# Shaping a nanobody against a RelE/ParE family toxin

The target is a RelE/ParE family toxin from a type II toxin-antitoxin system. Its binding site spans a β-sheet face bearing both hydrophobic and basic side chains, the neighboring helices and loops, and the C-terminal tail.

Target sequence: MNWKIEVKPTAEKQYLRLDKRTRKRIKKALQELEKAKNPLLHHNVRPLTGKLQGDYRLRLGDWRFLFTPEKQKKIIYIYAILSRRDSYN

Starting nanobody: QVQLVESGGGLVQAGDSLRLSCAASGRLSGIILLGWFRQAPGKERERVASIDVGGGFTDYADSVKGRFTISRDNAKRTLYLQMNTLKPEDTAVYYCAALSYDDDQYWGQGTQVTVSS

The two are predicted to dock like this:
């Protein structure tokens, strides 16, 4: 059974403000993640450690996707889509 | 490194409001997300609210939506959590947190919030 990706409203807003080329790259990467047998073992996915244990980070170029998996339902809840360019300098 | 210091916790009555502050010092370069977490005795840590540095987009746990507001003041390097309509269930130690682009995490020592009925 494939995992389902849910993008929370705030992350959806972050996504929709991106240029069309970037949005296409992100959509394709998320579709690939949904088709993976276990997206938590995907090579661009790493668990967060310490006090953030339980959450994960997906990397796509300069982009970071933060998510919380619901393992019983096999749902990934993406709550942030972040860019290095949007960090403090 | 980044240092975070929370303040503003205390004992309040149900229905009251309280504002938490988190003062950030040190080098903030590379930080992409700021947030508030809480942990009640015997419970796992819960993400309460987050705000991304670049766009200012906010996310909230369902249990606090409509009652809590995260905000920040870049000039003062301070993160805030405005907590309205407090309930006994909100009783916890509240932690300020920062996450960098390189997956580094920074945490404050926490501030106690106790809400009595």
């Amino acid at each position: 059974m494939n995992w389902k990706i849910e993008v929370k409203p705030t992350a959806e807003k972050q996504y929709l403000r991106l240029d069309k080329r970037t949005r296409k790259r992100i959509k394709k990467a998320l579709q690939e993640l949904e088709k993976a047998k276990n997206p938590l073992l995907h090579h661009n996915v790493r668990p967060l450690t310490g006090k953030l244990q339980g959450d994960y980070r997906l990397r796509l170029g300069d982009w970071r996707f933060l998510f919380t998996p619901e393992k019983q339902k096999k749902i990934i809840y993406i709550y942030a889509i972040l860019s290095r360019r949007d960090s403090y300098n | 490194q980044v240092q975070l210091v929370e303040s503003g916790g205390g004992l309040v009555q149900a229905g009251d409001s309280l504002r938490l502050s988190c003062a950030a010092s040190g080098r903030l370069s590379g930080i992409i997300l700021l947030g508030w977490f809480r942990q009640a005795p015997g419970k796992e840590r819960e993400r309460v609210a987050s705000i991304d540095v670049g766009g200012g987009f906010t996310d909230y746990a369902d249990s606090v939506k409509g009652r809590f507001t995260i905000s920040r003041d870049n000039a003062k390097r301070t993160l805030y959590l405005q907590m309205n309509t407090l309930k006994p269930e909100d009783t916890a130690v509240y932690y300020c947190a920062a996450l960098s682009y390189d997956d580094d995490q920074y945490w404050g020592q926490g501030t106690q919030v106790t809400v009595s009925s």

Numbering is sequential along each chain and follows no antibody scheme. Every structure and binding outcome here comes from computation, and none from measurement. Each variant is compared with the baseline, the best design so far. Replaced residues always belong to the nanobody, and the partners they touch belong to the toxin.

## p.Gly30Ala/p.Leu34Ser

In CDR1, Gly30 forms a backbone hydrogen bond with toxin Tyr88, which Leu34 only grazes. The variant is predicted to bind worse. Neither new residue keeps a steady contact. Alanine may restrict a backbone conformation that glycine allows, or serine may weaken the loop's support.

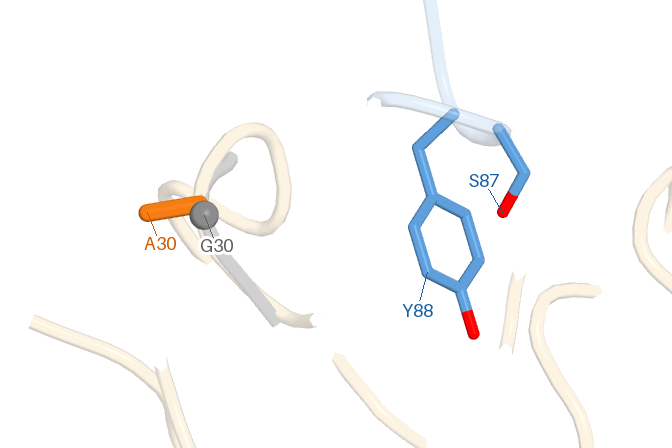
The p.Gly30Ala replacement beside toxin Ser87 and Tyr88, with the old side chain gray, the new one orange and the target's residues blue. Each close-up shows one of several predicted models, with close polar atoms joined by dashes; the description keeps to bonds found in a majority of the models.

## p.Phe57Tyr/p.Asp103Gly

Phe57 in CDR2 rests against toxin Thr10, Lys13, Gln14 and Arg17, while Asp103 in CDR3 forms a salt bridge with Arg57. Together, the replacements are predicted to impair binding. Tyr57 keeps the packing and adds a hydrogen bond to Arg17, but Gly103 hardly reaches Arg57. The lost charge pair is the likelier cost.

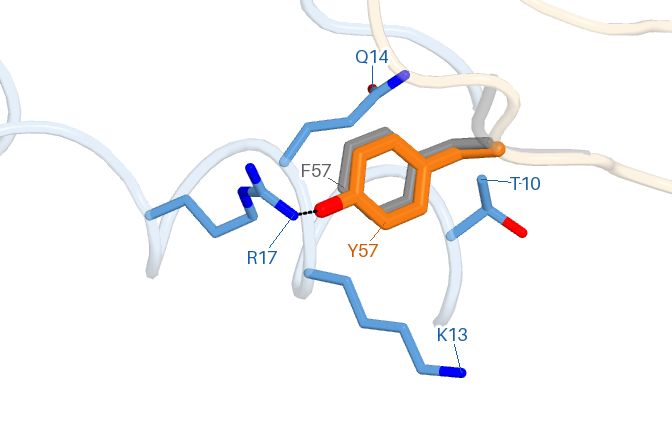
The p.Phe57Tyr replacement with toxin Thr10, Lys13, Gln14 and Arg17.

## p.Gly54Arg/p.Tyr101Glu

Gly54 in CDR2 bonds backbone to backbone with toxin Asp86. Tyr101 in CDR3 lies against Asp62, Arg64 and Arg84, hydrogen bonding to the first two. The modelled interface deteriorates. Arg54 trades the Asp86 bond for one to the Arg85 backbone, and Glu101 loses Asp62. Either change could outweigh the apparent charge complementarity.

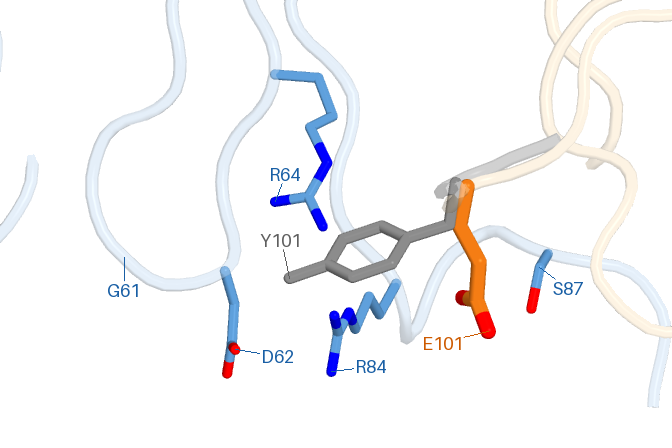
The p.Tyr101Glu replacement with toxin Asp62, Arg64 and Arg84.

## p.Leu99Phe/p.Gln105Thr

In CDR3, Leu99 touches toxin Leu66, while Gln105 touches Leu52 and hydrogen bonds to the Thr49 backbone. This pair is predicted to improve binding and becomes the baseline.

Phe99 now packs against toxin Leu48, and Thr105 bonds to that residue's backbone. The framework shifts too: nanobody Phe37 and Trp107 leave toxin Leu52, while nanobody Arg47 gains a salt bridge with toxin Asp55. The larger ring may fit this hydrophobic patch better, although neither replacement is tested alone.

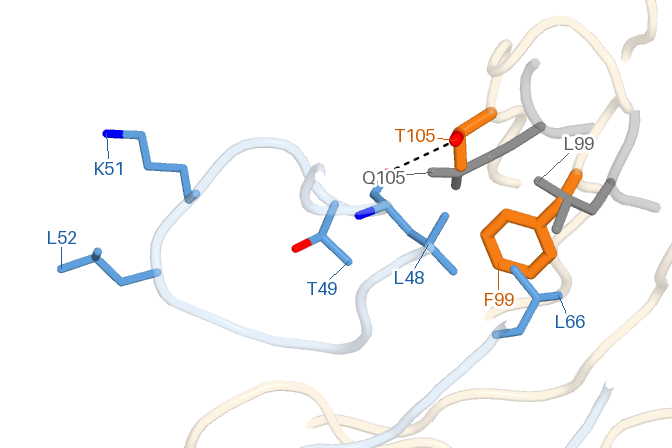
The p.Leu99Phe/p.Gln105Thr replacements with toxin Leu48, Thr49, Leu52 and Leu66.

## p.Asp59Tyr/p.Asp103Ala

Asp59 in CDR2 pairs with toxin Lys8 and touches Tyr79. In the new baseline, Asp103 forms salt bridges with Arg57, Arg59 and Arg64. The variant is predicted to destabilize the complex severely. No reliable pose emerges, so new contacts cannot be assigned. Removing carboxylates from separate basic patches plausibly costs much of the electrostatic attraction.

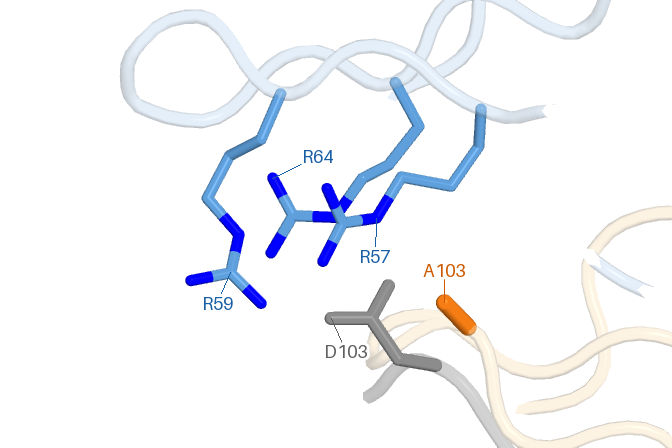
The p.Asp103Ala replacement, laid onto the baseline pose, with toxin Arg57, Arg59 and Arg64.

## p.Ile32Val/p.Tyr101Asp

Ile32 in CDR1 sits against toxin Arg64, Leu82 and Ser87, and Tyr101 spans Asp62, Arg64, Ser83 and Arg84. Predicted binding is far worse. The shorter Val32 loses Arg64, while Asp101 gains a salt bridge with Arg84 but gives up Asp62 and Ser83. That charge pair apparently cannot offset trimming both side chains.

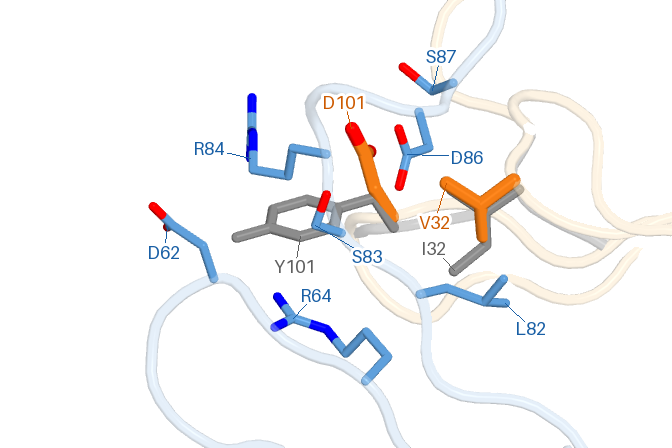
The p.Ile32Val/p.Tyr101Asp replacements with toxin Asp62, Arg64, Leu82 and Arg84.

## p.Leu33Glu/p.Gly54Arg

Leu33 in CDR1 covers toxin Leu66 and Leu82, and Gly54 makes its backbone bond with Asp86. The modelled interface deteriorates sharply, and the nanobody cannot be placed with confidence. Burying a carboxylate against leucines is probably costly, and arginine may also disturb CDR2.

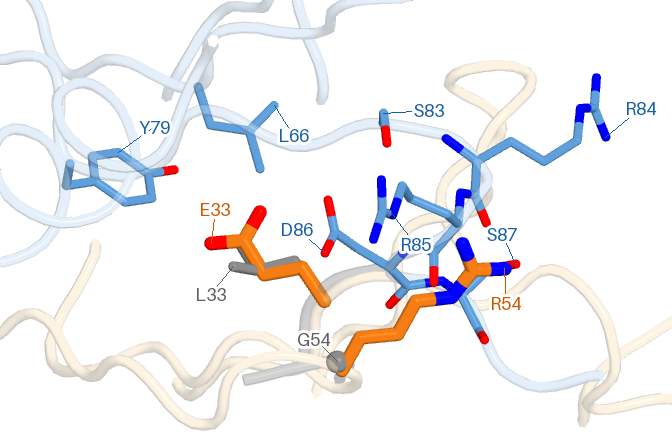
The p.Leu33Glu/p.Gly54Arg replacements, laid onto the baseline pose, with toxin Leu66, Arg85 and Asp86.

## p.Ile32Leu/p.Tyr101Ser

Ile32 again starts against toxin Arg64, Leu82 and Ser87, with Tyr101 stretching from Asp62 to Arg84. Predicted binding is essentially unchanged, and the baseline stays. Leu32 exchanges Arg64 for Arg84, and Ser101 retains only Arg84. Either the tyrosine is dispensable here or leucine compensates for its loss.

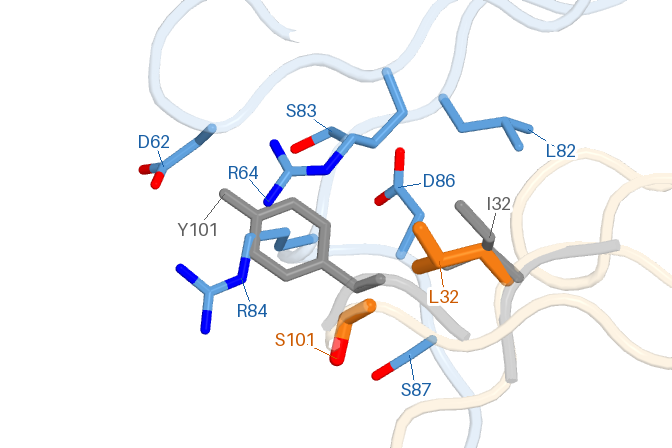
The p.Ile32Leu/p.Tyr101Ser replacements with toxin Asp62, Arg64, Leu82 and Arg84.

## p.Leu33Phe/p.Asp103Pro

Leu33 lies on toxin Leu66 and Leu82, while Asp103 engages Arg57, Arg59 and Arg64. These replacements are predicted to impair binding greatly, leaving no trustworthy pose. Phenylalanine may be too bulky for the space, and proline both removes the charge and constrains the CDR3 backbone.

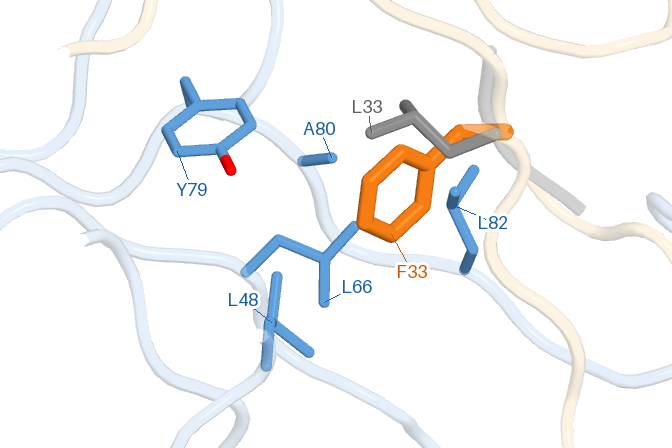
The p.Leu33Phe replacement, laid onto the baseline pose, with toxin Leu48, Leu66 and Leu82.

## p.Gly54Tyr/p.Phe57Met

Within CDR2, Gly54 bonds to the toxin Asp86 backbone and Phe57 meets Thr10, Lys13 and Gln14. The variant is predicted to bind much worse. Its placement is too uncertain to read contacts from. A ring at position 54 could crowd the toxin's tail, though methionine may contribute.

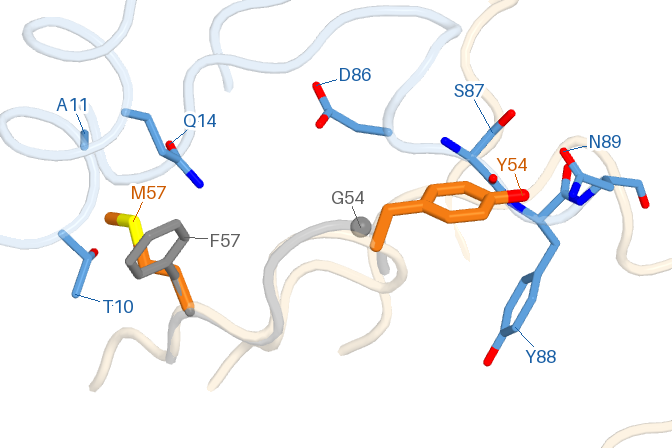
The p.Gly54Tyr/p.Phe57Met replacements, laid onto the baseline pose, with toxin Thr10, Gln14 and Asp86.

## p.Leu28Phe/p.Asp103Ala

Leu28 in CDR1 leans on toxin Tyr88, and Asp103 pairs with the arginine cluster. The pair is predicted to destabilize the complex. Phe28 keeps the Tyr88 contact, whereas Ala103 merely touches Arg57, which points to the missing salt bridges. The setback is smaller than with p.Asp59Tyr/p.Asp103Ala, suggesting that Tyr59 carries a cost of its own.

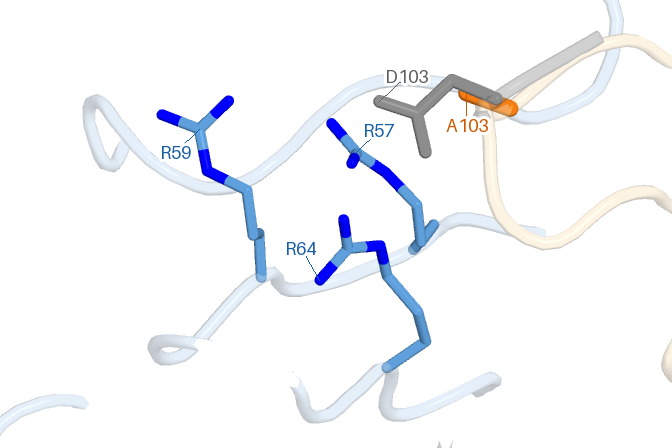
The p.Asp103Ala replacement with toxin Arg57, Arg59 and Arg64.

## p.Ile32Leu/p.Phe57Leu

Ile32 contacts toxin Arg64, Leu82 and Ser87, and Phe57 lies along Thr10, Lys13 and Gln14. The modelled interface improves, and both replacements pass into the baseline.

Leu32 keeps isoleucine's partners and adds Asp86, while Leu57 touches only Thr10. Nanobody Phe99 reaches toxin Arg64, and framework Glu44 gains a salt bridge with toxin Lys71 and a hydrogen bond to the toxin Gly54 backbone. Leucine's different branching may seat CDR1 better, but the smaller residue 57 could equally let the whole domain settle.

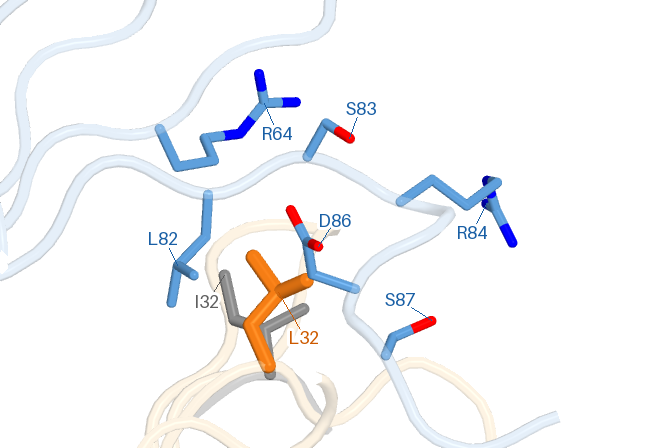
The p.Ile32Leu replacement with toxin Arg64, Leu82, Asp86 and Ser87.

## p.Gly54Ser/p.Gly55Asp

Gly54 holds the toxin Asp86 backbone, while its CDR2 neighbor Gly55 has no stable partner. The replacements are predicted to destabilize the complex markedly. Asp55 finds a salt bridge with Arg17, but Ser54 lets go of the toxin, and nanobody Leu32 loses Arg64 and Asp86. The loop may need its glycines to stay against the tail.

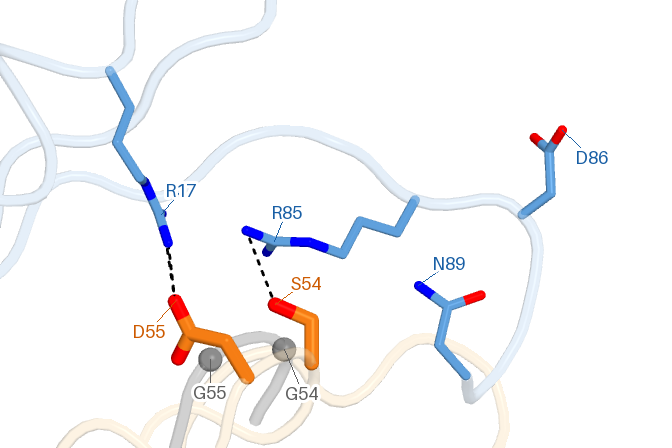
The p.Gly54Ser/p.Gly55Asp replacements with toxin Arg17, Arg85 and Asp86.

## p.Gly55Asp/p.Tyr101Asp

Gly55 makes no lasting contact, whereas Tyr101 engages toxin Asp62, Arg64 and Arg84. Here the variant is predicted to bind far worse. Asp55 again pairs with Arg17, Asp101 keeps only Arg84, and nanobody Gly30 loses its backbone bond to Tyr88. The peripheral salt bridge seems to come with a loosening of CDR1.

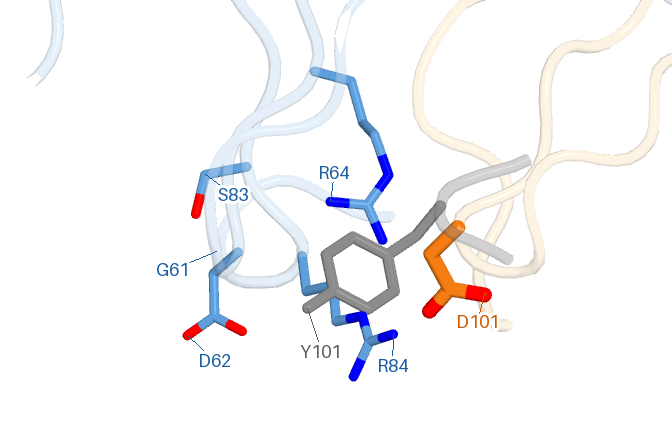
The p.Tyr101Asp replacement with toxin Asp62, Arg64 and Arg84.

## p.Leu32Glu/p.Val53Thr

Leu32 nestles among toxin Arg64, Leu82, Asp86 and Ser87, and Val53 in CDR2 packs against Ser87 and Tyr88. The modelled interface deteriorates greatly. Glu32 bonds to the Ser83 and Arg85 backbones, Thr53 only brushes the tail, and nanobody Gly30 and Ile31 lose their Tyr88 bonds. Polar groups probably disrupt the nonpolar surface on which the tail rests.

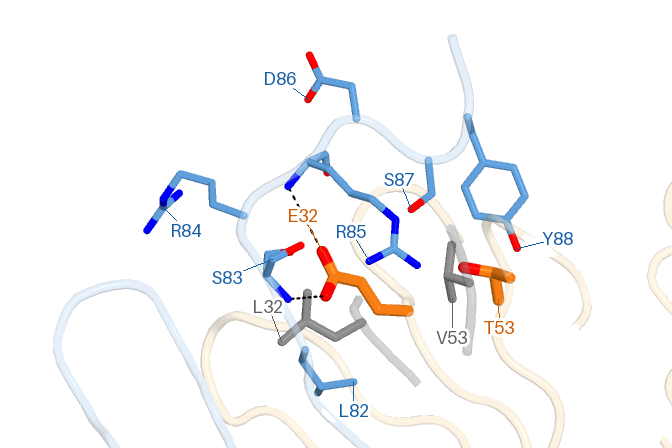
The p.Leu32Glu/p.Val53Thr replacements with toxin Leu82, Ser83, Arg85 and Tyr88.

## p.Gly54Ser/p.Tyr101Asp

Gly54 supplies the backbone bond to toxin Asp86, and Tyr101 the contacts with Asp62, Arg64 and Arg84. This combination is predicted to impair binding. Ser54 touches Asp86 without that bond, and Asp101 holds only Arg84. Each replacement fares worse when paired with p.Gly55Asp, which suggests that Asp55 is harmful despite its salt bridge.

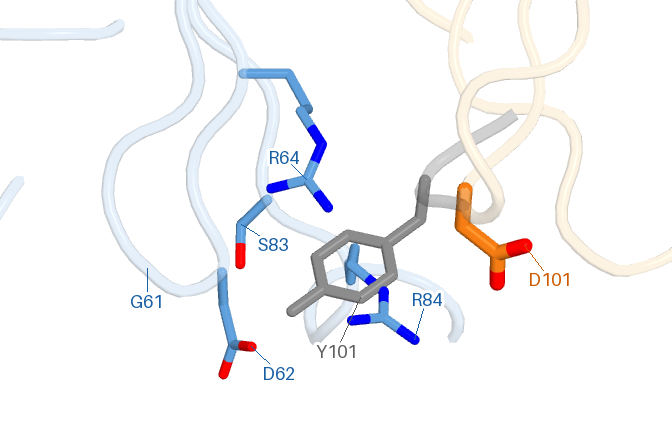
The p.Tyr101Asp replacement among toxin Asp62, Arg64, Ser83 and Arg84.

## p.Ser50Arg/p.Leu57Gly

In CDR2, Ser50 touches toxin Tyr79 and Leu57 touches Thr10. Predicted binding becomes much worse. Arg50 adds a hydrogen bond to the Tyr79 backbone, but Gly57 scarcely meets Thr10, and nanobody Glu44 loses its bonds to toxin Gly54 and Lys71. Arginine may be hard to accommodate against this basic face, while glycine removes packing.

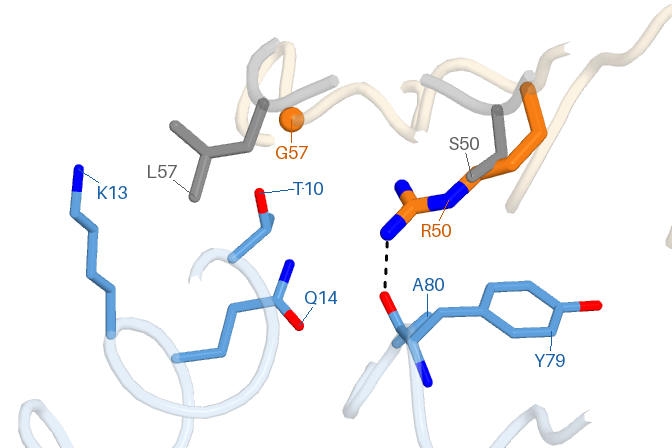
The p.Ser50Arg/p.Leu57Gly replacements with toxin Thr10, Tyr79 and Ala80.

## p.Leu34Ser/p.Gly55Asn

Leu34 is at the margin of toxin Tyr88, and Gly55 has no regular partner. The pair is predicted to destabilize the complex strongly. Ser34 makes no steady contact and Asn55 only skims Gln14 and Arg17, while nanobody Leu28, Gly30 and Ile31 lose interactions with Tyr88. The replaced residues' own contacts do not explain this, so an indirect effect on loop shape seems likely.

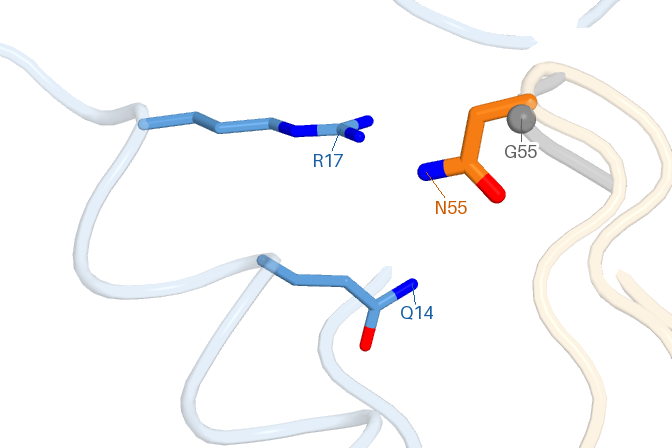
The p.Gly55Asn replacement with toxin Gln14 and Arg17.

## The resulting design and what the toxin wants

The best design carries p.Ile32Leu/p.Phe57Leu/p.Leu99Phe/p.Gln105Thr. It is predicted to bind far better than the starting nanobody, with moderate confidence in the modelled interface.

Final nanobody: QVQLVESGGGLVQAGDSLRLSCAASGRLSGILLLGWFRQAPGKERERVASIDVGGGLTDYADSVKGRFTISRDNAKRTLYLQMNTLKPEDTAVYYCAAFSYDDDTYWGQGTQVTVSS

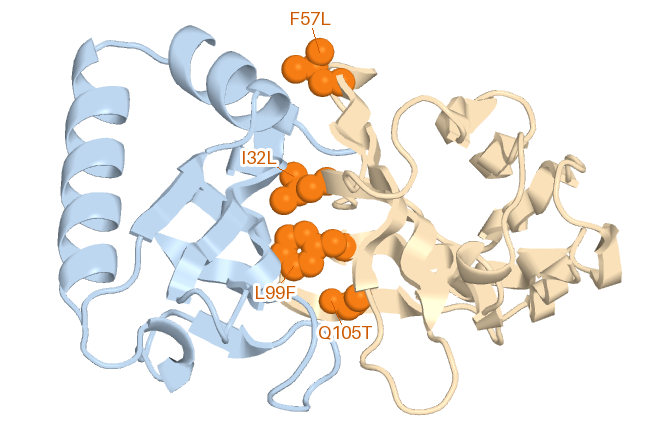
The whole final complex, with the target pale blue, the binder pale orange and the side chains that differ from the start as orange spheres.

The predictions favor a fitted hydrophobic center, with nanobody Leu32 and Leu33 over toxin Leu82 and Leu66, and Phe99 reaching toxin Leu48, Leu66 and nearby arginines. Around it, they favor carboxylates facing basic residues: nanobody Asp103 at toxin Arg57, Arg59 and Arg64, Asp59 at Lys8, and Glu44 at Lys71. A medium-sized nonpolar residue suits nanobody position 57, opposite toxin Thr10. Tyrosine serves well at 101, although serine is tolerated alongside Leu32.

The toxin's tail is held largely through its backbone, by nanobody Gly30 and Ile31 at Tyr88 and Gly54 at Asp86, with Val53 packed alongside. The models favor keeping these residues, along with nanobody Gly55 and Leu34, which may shape the loops while making little contact themselves.

Since replacements always come in pairs, individual effects remain inferences. The predictions argue against charge at nanobody positions 32 and 33, extra bulk at 33 or 50, any side chain at 54, an acid at 55 or 101, and loss of the acid at 103. A new salt bridge or hydrogen bond does not rescue predicted binding in variants that give up central packing or the grip on the tail.